The target is an L,D-transpeptidase family protein from Acuticoccus.

Target sequence: MLVNVEGRVMRAAMGRSGIGTLKREGDGATPRGRMTPLAALTRGRVVTGYAALPVPHRGVRPADGWCDDAGSGRYNAYVRRPYAGSHEALLREDGLYDVVVATDDNQRPRVRRLGSAIFVHMARPAMTPTEGCLAFPRAAWQRAIVPLGPYLIGIEPRPRR

Starting binder sequence: MEKKRVTATDEDGEKYIIEYDKSILLRKNSPAIVDIYDENGNELDTFIAYMEPFTNSKGRTYKISAIEYDDDGEVISIKFIRID

Structure prediction before any mutation:
């Protein structure tokens, strides 16, 4: 799948259901439109090639989680683990979240059941589909090629005047 | 990575330490990563991207009611109001 970011076309893994317009929780789709990175958690040496990350960032901790429980007031937001509601850990053993970028998808306002945890992160080696996240190869992150700017998913950039 | 710390106070008189990267200008509606500690240094919560209501160790839930800034636009203090 191709995505436009900062005027460049880049190959990324996307949701198994493709690009979707009326996204819902669990539909496996990557949201069509403009998706803006807001903040990042990092682990280890993955982003050492970046001179500076252009979003707020810190090292990930074992207690960092993200709530996907539509019944929670923290739906599609950070939670500290342990947490009683449904959530995912942001520190993963498989390395997919060695960089994990929170985005503006379903934020301001957050609408229950319209999707959660649409991140930008590491792709699996075969560029296998995600559950809706946008993912770039580990090598691209390590070489500081992946921009942390707005992503255009299934839409064209506006022409410059 | 250098951190900035500011004091927050809730309307019930409890104090908190708010910590974030000193390179950012913290604003209520701007993305940040903000760690919240009680006055003894115990971790209470973190906000990633946007600040949310939090629940303290006594089970009371608060939201930001006011942020005080200095002349350079840096945060001096944060006030919380109870919402539960």
């Amino acid at each position: 799948m191709l995505v436009n970011v900062e005027g460049r076309v880049m190959r990324a893994a996307m949701g198994r259901s493709g690009i979707g317009t009326l996204k819902r929780e669990g539909d496996g789709a990557t949201p069509r439109g403009r998706m803006t990175p807001l903040a990042a958690l990092t682990r280890g040496r993955v982003v050492t090639g970046y001179a500076a990350l252009p979003v707020p960032h810190r090292g990930v901790r074992p207690a960092d989680g993200w709530c996907d429980d539509a019944g929670s007031g923290r739906y599609n937001a950070y939670v500290r683990r342990p947490y009683a509601g449904s959530h995912e850990a942001l520190l993963r053993e498989d390395g997919l979240y060695d960089v994990v970028v929170a985005t503006d998808d379903n934020q301001r306002p957050r609408v229950r059941r319209l999707g959660s945890a649409i991140f930008v992160h590491m792709a699996r080696p075969a560029m296998t589909p995600t559950e809706g996240c946008l993912a770039f190869p580990r090598a691209a992150w390590q070489r500081a090629i992946v921009p942390l700017g707005p992503y255009l998913i299934g839409i064209e950039p506006r022409p410059r005047r | 990575m250098e951190k900035k710390r500011v004091t927050a106070t809730d309307e019930d008189g409890e104090k908190y330490i708010i910590e974030y990267d000193k390179s950012i200008l913290l604003r209520k509606n701007s993305p940040a990563i903000v760690d919240i500690y009680d006055e003894n240094g115990n971790e209470l919560d973190t906000f990633i991207a946007y600040m949310e209501p939090f629940t303290n160790s006594k089970g009371r839930t608060y939201k930001i009611s006011a942020i005080e800034y200095d002349d350079d636009g840096e945060v001096i203090s944060i006030k919380f109001i109870r919402i539960d």

All structures and effects described here are computed predictions, and none has been confirmed by experiment.

## Design 1: positions 29, 33 and 35

The binder changes N to E at position 29, I to L at 33 and D to E at 35. N29 hydrogen-bonds to target R108, I33 rests against target A39, P56, H57 and R58, and D35 forms salt bridges with target R58 and R61. Together, the mutations are predicted to diminish binding sharply. The binder cannot be placed reliably, and no single mutation can be blamed.

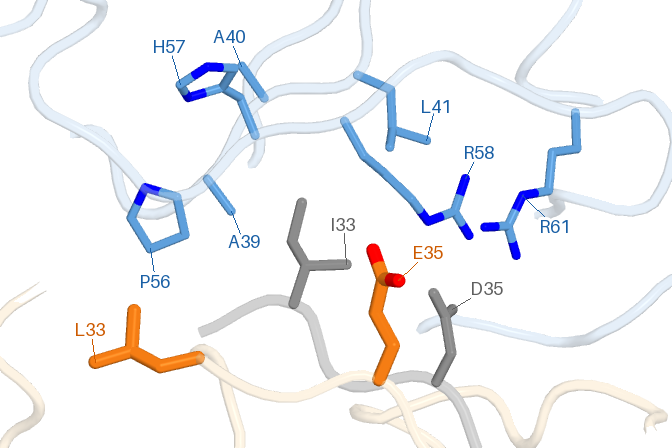
I33L and D35E overlaid on the template's pose near target P56, R58 and R61, with old side chains gray, new ones orange and target residues blue. Dashes in these pictures mark polar contacts in a single prediction; the text goes by what most predictions agree on, which may be fewer bonds.

## Design 2: position 50

The starting design remains the template. Y to L at position 50 replaces a ring lying against target L38 and R108. This is predicted to diminish binding, and the pose becomes uncertain. Leucine may be too small to span both neighbors.

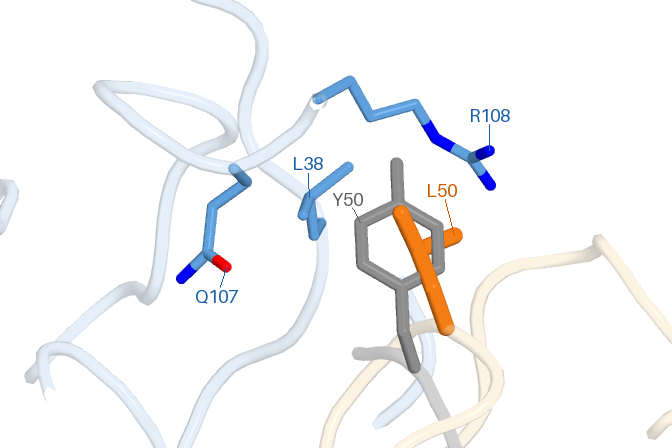
Y50L beside target L38, Q107 and R108.

## Design 3: position 33

I to V at position 33 shortens the side chain touching target A39, P56, H57 and R58. Predicted binding is essentially unchanged, so the template keeps isoleucine. Valine loses A39 but holds the others, suggesting that this contact is dispensable.

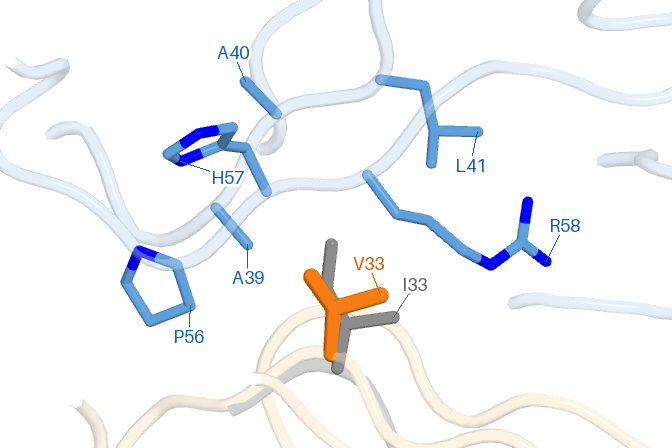
I33V near target A39, P56, H57 and R58.

## Design 4: positions 29, 45 and 52

The mutations are N to D at position 29, D to E at 45 and E to H at 52. N29 bonds to target R108, D45 pairs with target R74, and E52 touches R74 while pairing with target R110. The set is predicted to diminish binding and gives no dependable pose. Disturbed arginine contacts could be responsible.

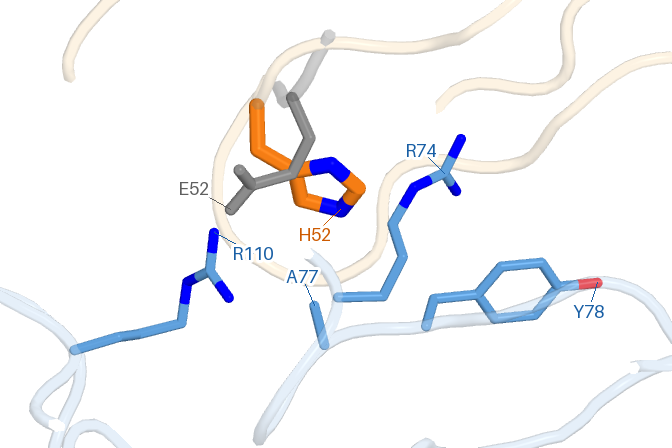
E52H near target R74, Y78 and R110.

## Design 5: position 45

D to E at position 45, now alone, lengthens the acid that pairs with target R74. Predicted binding diminishes, and the binder's placement is unclear. Since the charge is preserved, the longer acid may simply fit this spot less well.

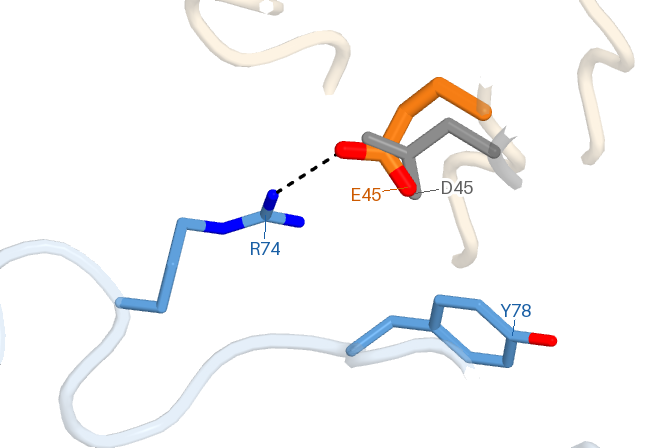
D45E beside target R74 and Y78.

## Design 6: positions 28, 45 and 47

This design has K to D at position 28, D to H at 45 and F to N at 47. K28 makes no lasting target contact, D45 pairs with target R74, and F47 only grazes that arginine. The prediction is greatly diminished binding, without a settled pose. Losing the salt bridge with nothing in return may contribute, as may replacing a hydrophobic strand residue.

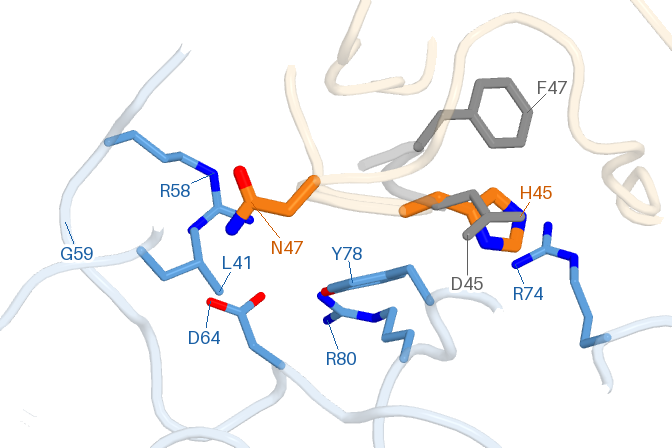
F47N and D45H overlaid on the template's pose near target R58, R74, Y78 and R80.

## Design 7: positions 33, 43 and 48

Here the binder takes I to K at position 33, E to D at 43 and I to P at 48. I33 meets target A39 and P56 through R58, E43 pairs with target R61 and R80, and I48 nestles against target L41, W66 and Y78. Binding is predicted to diminish steeply, and no reliable complex emerges. Lysine brings positive charge toward target R58 and proline tends to break strands, so either could be costly.

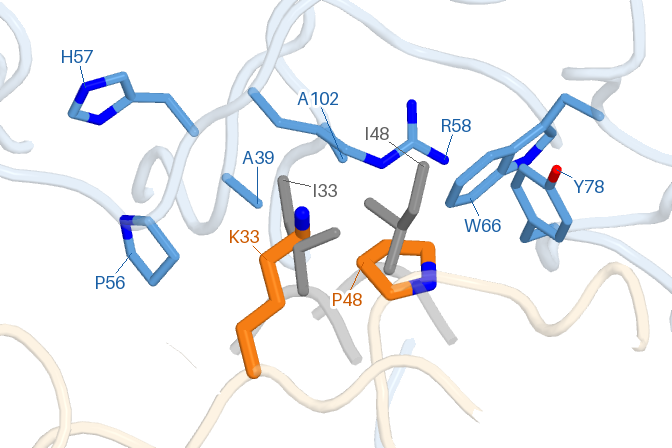
I33K and I48P overlaid on the template's pose near target P56, R58, W66 and Y78.

## Design 8: position 53

P to W at position 53 alters a loop residue whose backbone hydrogen-bonds to target R74. The mutation is predicted to boost binding, and this design becomes the template. W53 keeps the backbone bond and also lies against target G73 and R74. Its broad ring probably covers surface that proline could not reach.

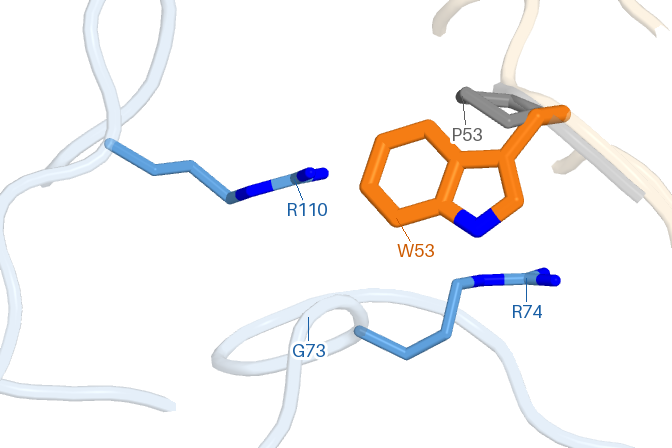
P53W near target G73, R74 and R110.

## Design 9: positions 46, 50 and 52

The W53 template receives T to D at position 46, Y to L at 50 and E to P at 52. T46 touches target Y78, Y50 touches target L38 and R108, and E52 pairs with target R110. The trio is predicted to diminish binding severely, leaving the pose unresolved. L50 was already unfavorable alone, and losing the acid at 52 may add to the cost.

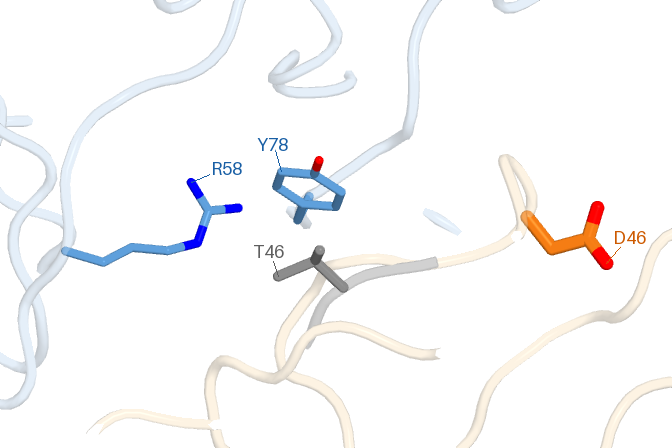
T46D overlaid on the template's pose beside target R58 and Y78.

## Design 10: positions 29, 33 and 48

Rings enter through N to Y at position 29, I to H at 33 and I to W at 48. N29 hydrogen-bonds to target R108, I33 meets the target patch around P56, and I48 contacts target L41, W66 and Y78. Predicted binding diminishes heavily, with no trustworthy placement. The isoleucine sites may lack room for rings, though neither mutation is tested alone.

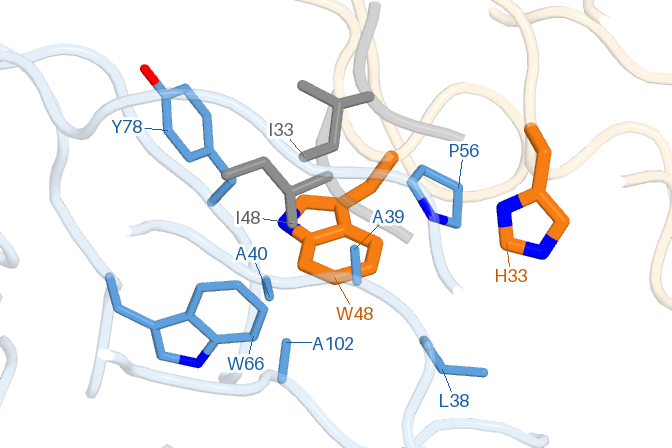
I48W and I33H near target A39, P56, W66 and Y78.

## Design 11: position 37

Y to D at position 37 replaces a strand residue that just brushes target R61. This is predicted to diminish binding greatly, and the pose is uncertain. So faint a contact does not explain the loss; tyrosine may help support the binder's own sheet.

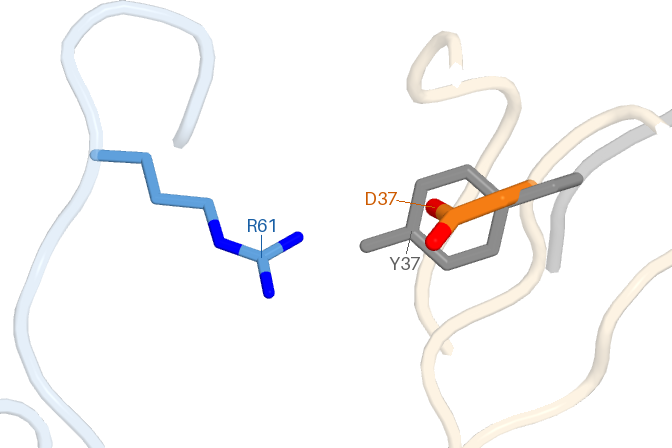
Y37D beside target R61.

## Design 12: position 35

D to P at position 35 removes an acid that leans on target R58 and pairs with both R58 and R61. Strongly diminished binding is predicted, with no clear docking arrangement. Proline cannot form salt bridges and probably distorts the strand too.

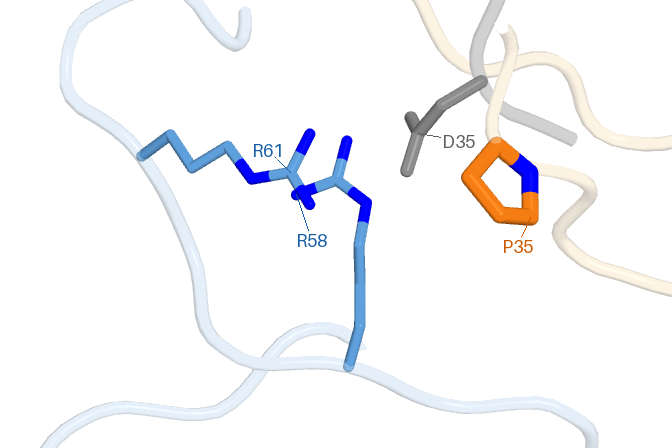
D35P beside target R58 and R61.

## Design 13: position 43

E to T at position 43 changes a loop residue that lies along target R80 and forms a salt bridge with it. Binding is expected to diminish markedly, and the binder finds no convincing position. Threonine likely lacks both the reach and the charge to hold this arginine.

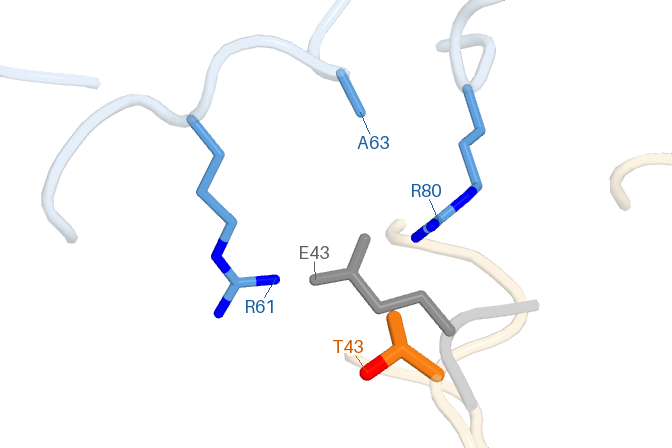
E43T near target R61, A63 and R80.

## Design 14: positions 33, 46 and 50

This design combines I to E at position 33, T to D at 46 and Y to L at 50. The old residues touch the target around P56, at Y78, and at L38 and R108, respectively. The combination is predicted to diminish binding drastically and yields no firm pose. Even on an arginine-rich target, acids may be unsuitable where uncharged side chains pack, although L50 confounds that reading.

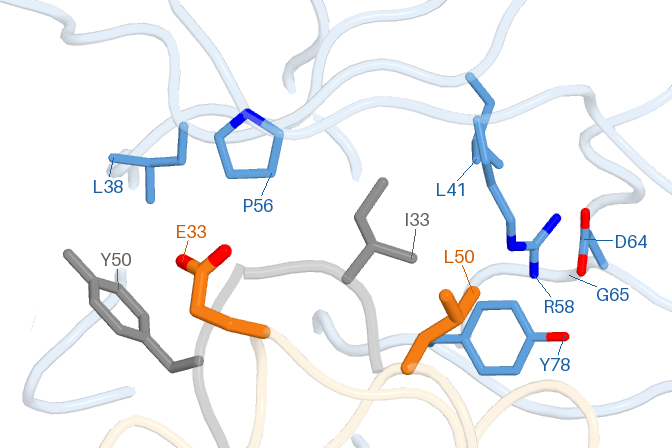
I33E and Y50L overlaid on the template's pose near target L38, P56 and R58.

## Design 15: position 35

D to Y at position 35 puts a ring in place of the acid bridging target R58 and R61. Predicted binding diminishes substantially, and the pose cannot be trusted. Unlike proline, tyrosine suits a strand, so the two results together point to the lost charge pairing.

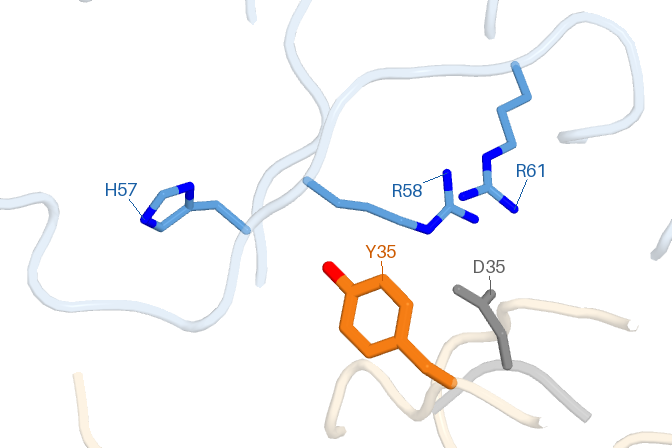
D35Y near target H57, R58 and R61.

## Design 16: positions 31, 50 and 52

The mutations are P to V at position 31, Y to H at 50 and E to K at 52. P31 and Y50 both contact target L38, Y50 also meets target R108, and E52 pairs with target R110. They are predicted to diminish binding by a wide margin, leaving placement in doubt. Repulsion between binder K52 and target R110 is one plausible cause.

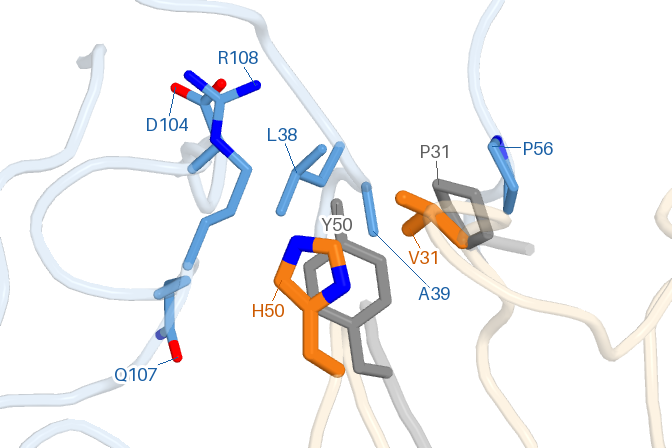
Y50H and P31V near target L38, Q107 and R108.

## Design 17: position 45

D to E at position 45 returns, this time on the W53 template, where D45 still pairs with target R74. The mutation is predicted to diminish binding sharply, again without a dependable pose. The repeat suggests that keeping the charge is not enough to make a substitution fit here.

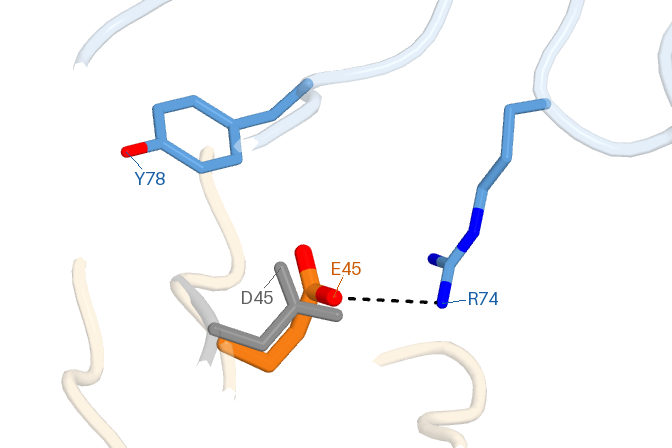
D45E beside target R74 and Y78.

## Design 18: positions 31, 45 and 50

The binder takes P to I at position 31, D to W at 45 and Y to W at 50. P31 touches target L38, D45 pairs with target R74, and Y50 contacts target L38 and R108. These mutations are predicted to boost binding greatly, and all are carried forward.

I31 stays against target L38, while W50 adds target Q107 to tyrosine's contacts. W45 gives up the salt bridge and settles against target Y78, V79 and R80. Elsewhere, binder Y37 gains a hydrogen bond to target R61, and binder E43 gains contact with R61 and a backbone hydrogen bond to R80. Broader packing probably outweighs the lost charge pair, but no single mutation can be credited.

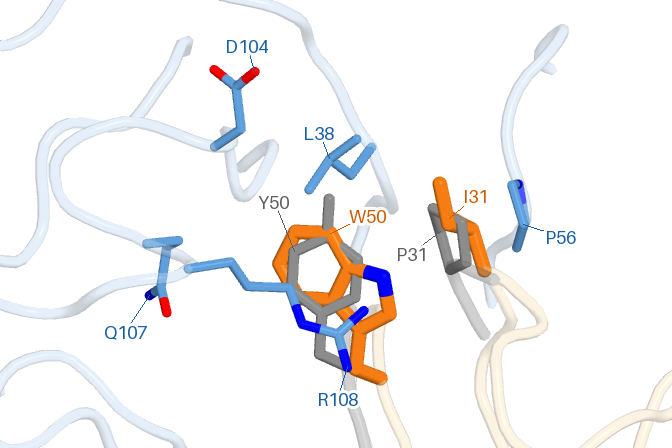
Y50W and P31I near target L38, Q107 and R108.

## What the predictions favor

Design 18 is the best overall, with I31, W45, W50 and W53, a confidently modelled interface and far stronger predicted binding than the start.

Final binder sequence: MEKKRVTATDEDGEKYIIEYDKSILLRKNSIAIVDIYDENGNELWTFIAWMEWFTNSKGRTYKISAIEYDDDGEVISIKFIRID

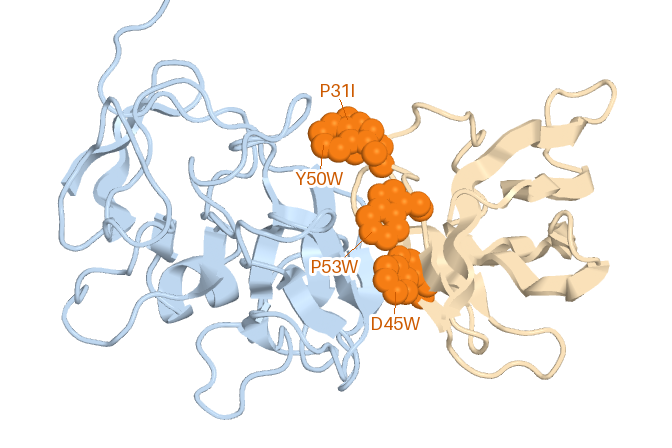
The final complex, with the target pale blue, the binder pale orange and side chains that differ from the start as orange spheres.

The predictions favor compact hydrophobic residues at the center of the binder's face: isoleucine or valine at 33 against target P56 through R58, and isoleucine at 48 against target L41, W66 and Y78. Binder I31 covers target L38, and binder T46 meets target R58 and Y78.

Around these, the target's arginines take both acids and rings. The models favor keeping binder D35 for target R58 and R61, E43 for R61 and R80, and E52 for R110, along with Y37 beside R61. Tryptophan is favored at 53 against target G73 and R74 and, as part of a set with I31, at 45 and 50.

The single mutations to avoid are proline or tyrosine at 35, aspartate at 37, threonine at 43, glutamate at 45 and leucine at 50. Charges or rings at 33, and proline or tryptophan at 48, also look unfavorable, though that evidence comes only from combinations.